# Nanobody variants against a DUF497 family protein

The target is a putative conserved protein of the DUF497 family, from Pseudomonadota.

Target sequence: MVAPTLRKLLAAFTFCMHNKLMNIDFDPAKDAANREKHGVALSEAENMEWDTLWAFPDERKHYGEERMVGFAYIGLRLYCVVYTDRADARRVISLRKANTREMKRYAEA

Starting nanobody: DVQLVESGGGLVQPGGSLRLSCAASESISSSKQMAWYRQGPGEQRELVAVIYGNGRTYYADSVKGRFTISRDNAKNMVYLLMSNLRPEDTAVYYCNRMDGAPWGQGTQVTVSS

Predicted complex (target, then binder):
């Protein structure tokens, strides 16, 4: 009986990981830089409403991995997030409040 | 969570065409974007095309001019029309909302040289 129960628990855990909010991670050095530059901790991306994300490939810079630029809400404020997706997490590279032009474009989308 | 089911893949000769379909379990009319990705053997999944709520589109450089993404909100469907296919287009193709939703099983496209 232990083996079937363990198998059910592992399946439920895997289901939750695939159907819950994705894991957010970040480099501590990038977090420190982001707080210095933008006054925002990268951990705030954990509070982002990712189902509101409007996203584009970031073609401005290429560092050997594909980066995305996106806009989504944290609370009542629209933010701009730069991130890359990995197999088990979304790695956040930078995070800042969106400006007025970006907010208008988001509303049109 | 929305579930996305890909179909329409198959074996085709170089220069051929295929139309992939993505059926959504929930309405996609309010989604900011729908996207197609592909993953070749031993490779990372890569973005191929995006269609936004306002109808604008994005294409990866490798497929521009050959692939067309479209959506039918009434049917909750997203399509990828692939033309002038090349061996390097061989991959499993996936659709997704780019918002962290679970990936489907994908549909295999094989372009034999």
């Amino acid at each position: 009986m232990v083996a079937p129960t363990l198998r059910k628990l592992l399946a439920a855990f895997t289901f939750c990981m695939h159907n819950k909010l994705m894991n957010i991670d970040f480099d501590p050095a990038k977090d420190a830089a982001n707080r210095e530059k933008h006054g925002v901790a990268l951990s705030e991306a954990e509070n982002m409403e990712w189902d509101t994300l409007w996203a584009f490939p970031d073609e401005r810079k290429h560092y050997g991995e594909e980066r995305m630029v996106g806009f989504a809400y944290i609370g009542l404020r629209l933010y701009c997030v730069v991130y890359t997706d990995r197999a088990d997490a979304r790695r956040v590279i930078s995070l800042r409040k969106a400006n007025t032009r970006e907010m208008k474009r988001y509303a049109e989308a | 969570d929305v579930q996305l089911v890909e179909s329409g893949g198959g074996l085709v000769q170089p220069g051929g065409s295929l139309r992939l379909s993505c059926a959504a379990s929930e309405s996609i009319s309010s989604s900011k974007q729908m996207a197609w990705y592909r993953q070749g053997p031993g490779e990372q999944r890569e973005l191929v095309a995006v269609i936004y709520g306002n109808g604008r589109t994005y294409y990866a450089d490798s497929v521009k001019g050959r692939f067309t993404i479209s959506r039918d909100n009434a049917k909750n469907m997203v399509y990828l029309l692939m033309s002038n296919l090349r061996p390097e287009d061989t991959a499993v193709y996936y659709c997704n909302r780019m918002d962290g939703a679970p990936w489907g099983q994908g549909t295999q496209v094989t372009v034999s040289s």

Every structure and binding effect described here is computed, and none is measured.

## CDR contacts around target Trp54, Ala55 and Pro57

The first trial makes Y52M in the binder's CDR2 (numbered sequentially along the chain), and predicted binding is far weaker than for the starting design. Binder Tyr52 rests against target Trp54 and Phe56 and hydrogen-bonds to the backbone of Ala55. Methionine is hydrophobic but has neither a ring nor a hydroxyl. Those losses are a likely cause, though the variant cannot be placed reliably on the target.

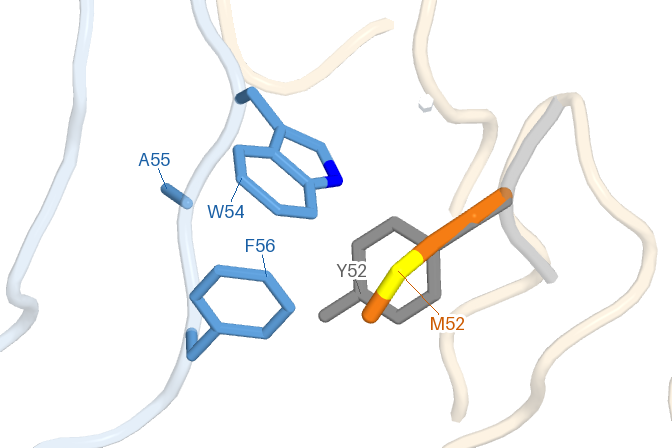
Y52M beside target Trp54, Ala55 and Phe56, with the old side chain in gray, the new one in orange and target residues in blue. In every panel, a dashed line is a polar contact in that particular model; only those that persist from model to model count as bonds in the text.

M98Q, in CDR3, makes the modelled interaction weaker. Binder Met98 lies against target Ala55, while its backbone hydrogen-bonds to target Arg90. Glutamine has similar reach and the same backbone, so its polar amide may be a poor partner for alanine's methyl group. Its actual contacts are uncertain.

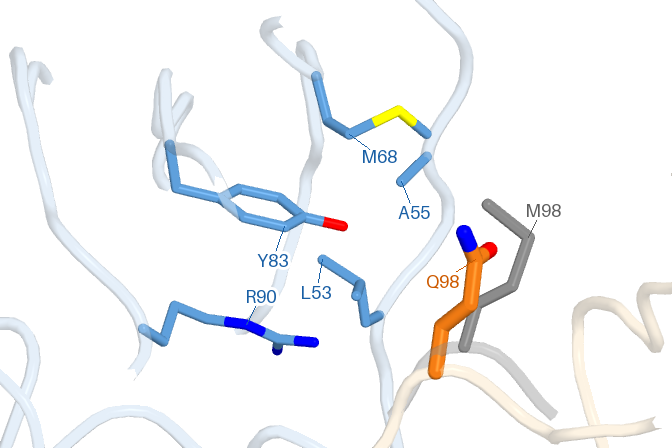
M98Q with target Leu53, Ala55, Met68, Tyr83 and Arg90.

With K32V in CDR1, the nanobody is predicted to bind far worse. Binder Lys32 runs along target Leu53, Trp54 and Tyr106 and donates a hydrogen bond to the Tyr106 backbone. No dependable pose emerges for the variant, but valine is probably too short to cover that surface, and its side chain cannot hydrogen-bond.

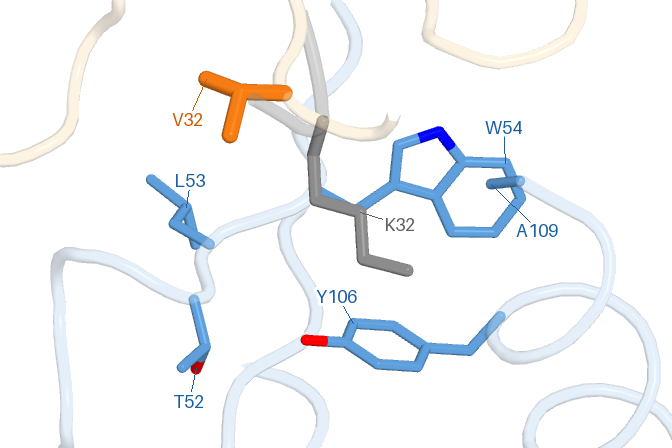
K32V laid onto the starting pose, near target Leu53, Trp54 and Tyr106.

The CDR2 mutation Y58I is far inferior by the score. Binder Tyr58 sits against target Pro57, a common pairing in which an aromatic face meets proline's ring. Branched isoleucine has no such flat face, which may explain why the model finds no convincing arrangement for this complex.

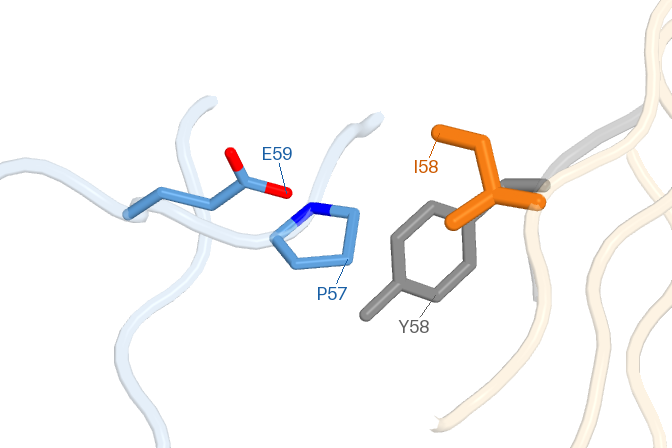
Y58I beside target Pro57 and Glu59.

Back in CDR3, M98L is expected to give a much weaker binder. The pose is too uncertain to show whether the contacts with target Ala55 and Arg90 survive. Leucine is nonpolar, so polarity alone cannot account for both results at this position. The site may need a side chain that is hydrophobic and also slender and flexible, as methionine is.

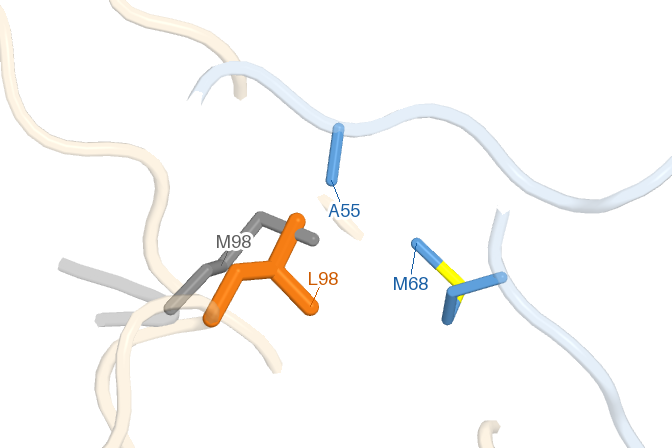
M98L next to target Ala55 and Met68.

## CDR1 beside target Tyr106

K32W, again made on the starting design, weakens the modelled interaction greatly. Tryptophan offers ample surface for target Leu53, Trp54 and Tyr106, yet the variant has no well-defined placement. A rigid double ring probably cannot follow lysine's path to the Tyr106 backbone.

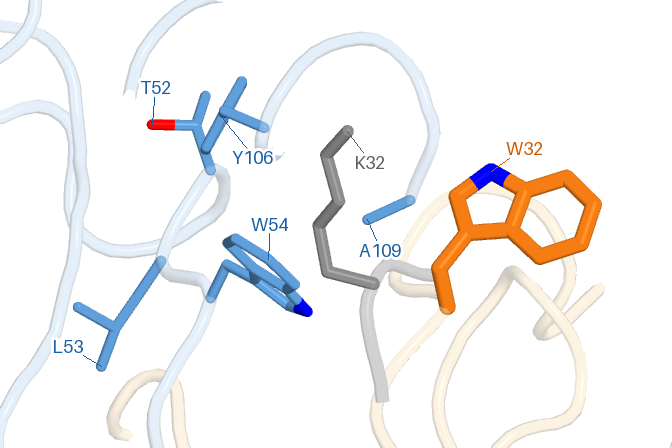
K32W laid onto the starting pose, among target Leu53, Trp54, Tyr106 and Ala109.

Predicted binding is also far weaker with K32Y, and the new contacts cannot be read with confidence. Tyrosine can donate a hydrogen bond, but only from the end of a stiff ring. Taken with valine and tryptophan, this suggests that the site suits lysine's whole construction: a thin chain for packing and a charged tip for a backbone carbonyl.

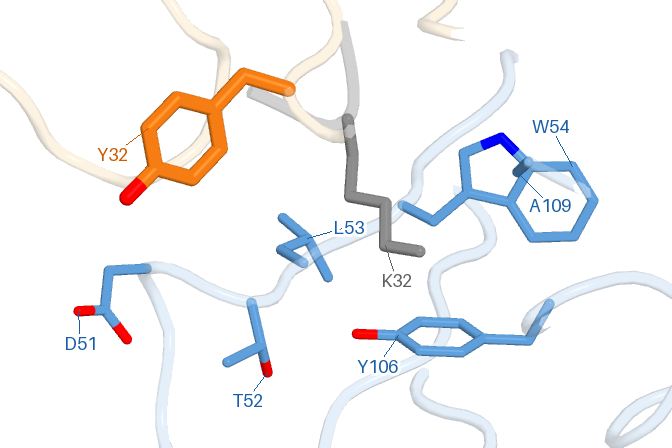
K32Y laid onto the starting pose, near target Asp51, Leu53, Trp54 and Tyr106.

## The base of CDR3

The D99W variant is predicted to bind far worse. Binder Asp99 lies against target Asp51, an awkward meeting of two acids. Tryptophan removes the binder's charge there but adds a great deal of bulk. Crowding is a plausible cause, although there is no trustworthy pose to confirm it.

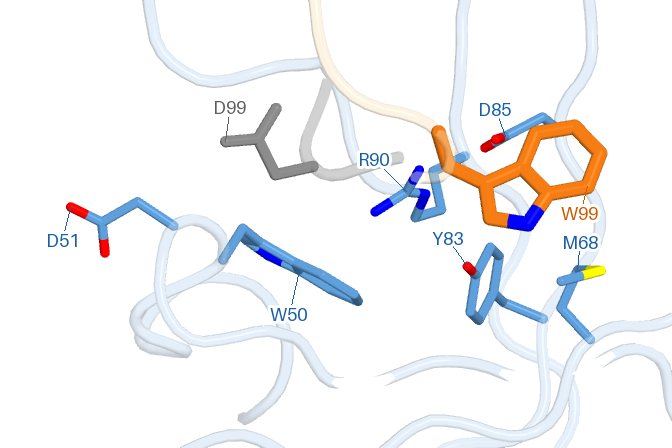
D99W laid onto the starting pose, with target Trp50, Asp51, Tyr83 and Arg90.

M98P is far inferior by the score and leaves the binder's position unresolved. Proline shortens the side chain that meets target Ala55 and constrains the backbone that bonds to target Arg90. Either effect could matter, and like glutamine and leucine, proline lacks methionine's long, unbranched, nonpolar shape.

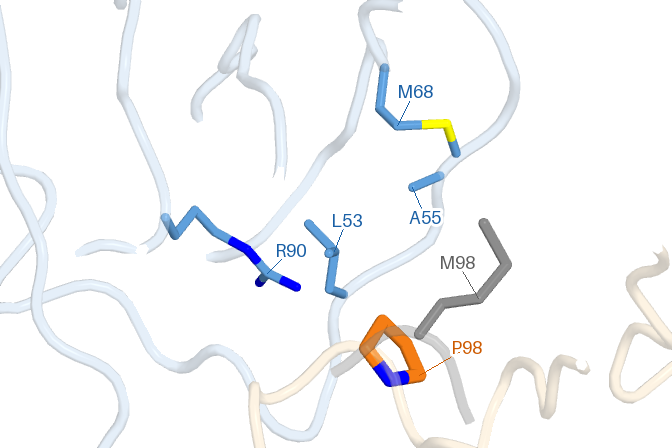
M98P with target Leu53, Ala55, Met68 and Arg90.

With R97K, the modelled interaction gets stronger. This variant becomes the best design so far, and Lys97 is carried forward. Neither arginine nor lysine at this binder position keeps a steady contact with the target, so direct contacts do not explain the gain. The smaller side chain, still positive, might change how CDR3 settles.

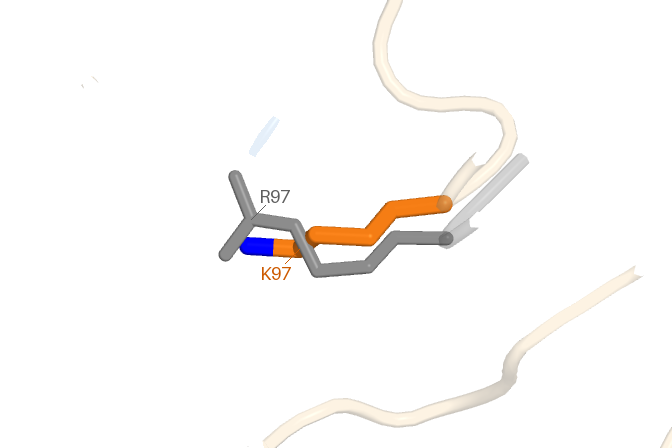
R97K in the binder, with no target residue close enough to be drawn.

## The target segment from Leu53 to Pro57

Adding Y52F to the Lys97 design makes predicted binding far weaker. Before the mutation, binder Tyr52 contacts target Trp54, Ala55 and Phe56 and hydrogen-bonds to the Ala55 backbone; afterwards, the complex is poorly defined. Phenylalanine keeps the ring and removes only the hydroxyl, making this a cleaner comparison than Y52M. Both results point to that hydrogen bond as important.

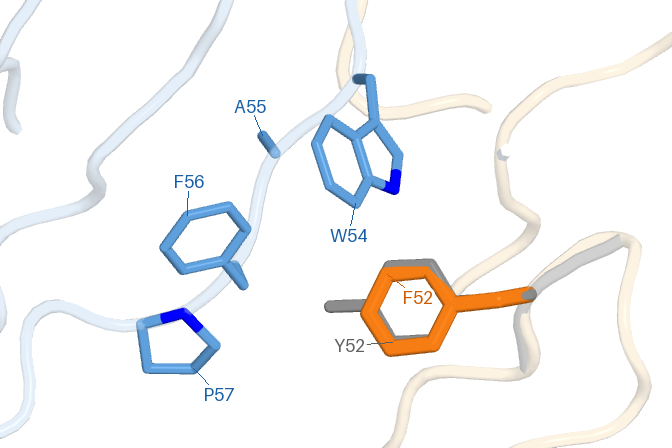
Y52F laid onto the earlier pose, beside target Trp54, Ala55, Phe56 and Pro57.

In CDR1, Q33W is expected to make a much weaker binder. Binder Gln33 hydrogen-bonds to the backbone of target Leu53 and Ala55, a job that suits an amide able both to donate and to accept. Tryptophan is much larger, and its ring nitrogen only donates. It probably cannot reproduce those bonds, though its placement is uncertain.

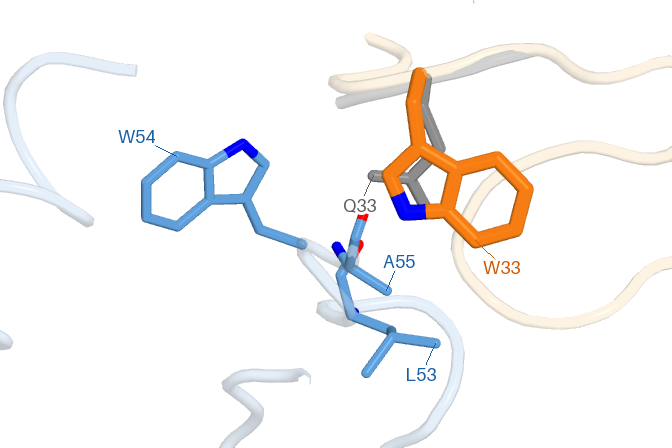
Q33W laid onto the earlier pose, beside target Leu53, Trp54 and Ala55.

Y58L is predicted to bind worse than the best design so far. Where binder Tyr58 lies firmly against target Pro57, leucine only grazes it. Binder Met98 picks up packing against target Ala55, apparently too little to compensate. As with isoleucine, an aliphatic side chain seems a poor substitute for the ring.

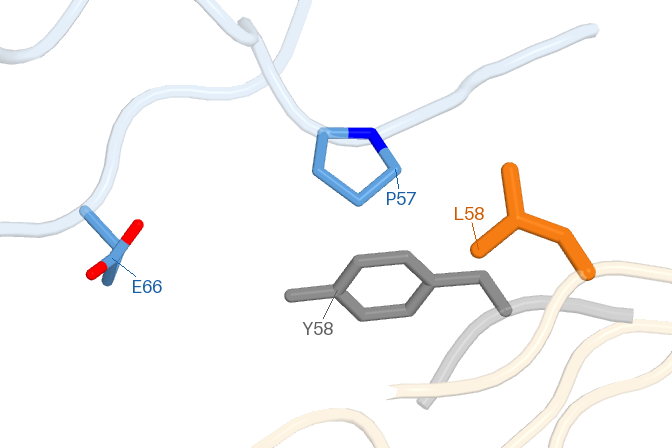
Y58L with target Pro57 and Glu66.

## CDR3 near target Met22 and Trp50

G100S leaves predicted binding about the same, so glycine stays. Binder Gly100 only brushes target Met22 and Arg90, whereas serine settles against Met22. Binder Met98, Asp99 and Pro102 also gain contact with target Ala55, Asp51 and Asn19, respectively. However, binder Lys32 loses its packing with target Leu53, and the Met98 backbone loses its bond to Arg90. The gains and losses appear to cancel.

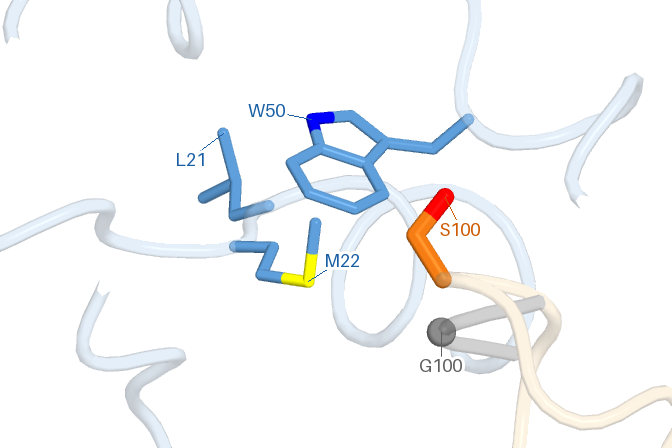
G100S near target Leu21, Met22 and Trp50.

At the same position, G100D makes the modelled interaction far weaker, with no reliable structure to inspect. Since serine is tolerated, the loss of glycine alone is an unlikely cause. Aspartate is larger and puts another negative charge beside binder Asp99, which is already near target Asp51, so size or repulsion may be responsible.

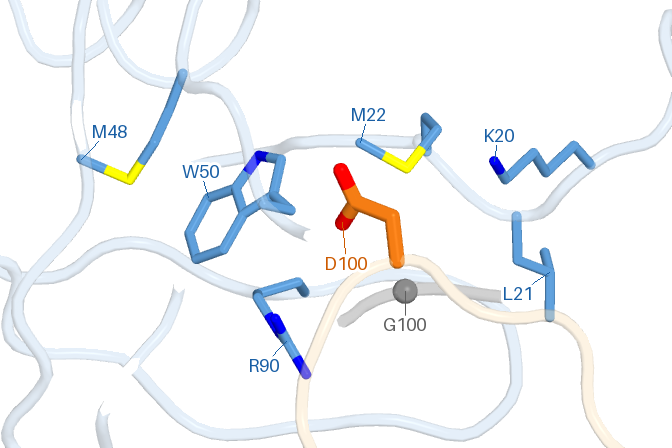
G100D laid onto the earlier pose, near target Leu21, Met22, Trp50 and Arg90.

D99S is superior by the score and is kept alongside Lys97. In the Lys97 design, binder Asp99 makes only glancing contact with target Met22, Trp50, Asp51 and Arg90, while the new serine nestles against Trp50. Elsewhere, binder Lys32 gains a hydrogen bond to the backbone of target Ala109, and framework Gln44 meets target Arg86. Binder Asp1 also comes close to target Asp51, a potentially repulsive pairing. Serine may help by removing a negative charge without tryptophan's bulk.

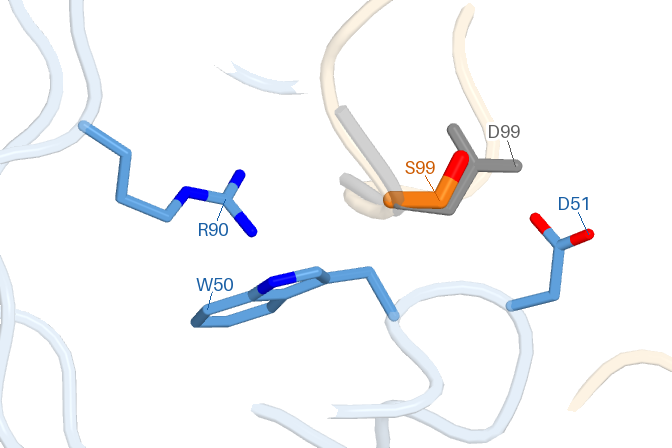
D99S with target Trp50, Asp51 and Arg90.

## The interface as a whole

The best design overall carries R97K and D99S. It is predicted to bind far better than the start, and its modelled interface is moderately confident.

Final sequence: DVQLVESGGGLVQPGGSLRLSCAASESISSSKQMAWYRQGPGEQRELVAVIYGNGRTYYADSVKGRFTISRDNAKNMVYLLMSNLRPEDTAVYYCNKMSGAPWGQGTQVTVSS

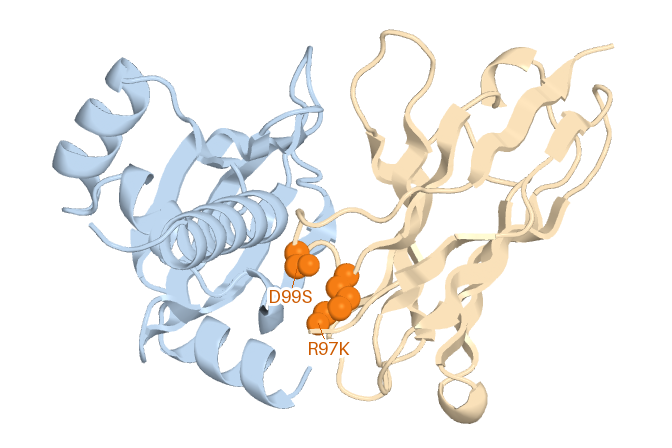
The final complex, with the target in pale blue, the binder in pale orange and the side chains changed by R97K and D99S as orange spheres.

The predictions favor a binder that hydrogen-bonds to the target's backbone while covering the nearby hydrophobic side chains. Binder Lys32 supplies a long, flexible chain across target Leu53, Trp54 and Tyr106, with bonds to the backbone of Tyr106 and Ala109. Binder Gln33 supplies an amide for the backbone of target Leu53 and Ala55, and Tyr52 supplies both a ring for Trp54 and a hydroxyl for Ala55. Tyrosine is favored at binder position 58, against target Pro57, and methionine at 98, against target Ala55.

Elsewhere in CDR3, the predictions prefer lysine to arginine at 97, a small neutral serine at 99, and glycine or serine at 100. They disfavor bulky rings at 32, 33 and 99, branched aliphatic replacements at 32, 58 and 98, glutamine or proline at 98, aspartate at 99 or 100, and loss of the Tyr52 hydroxyl.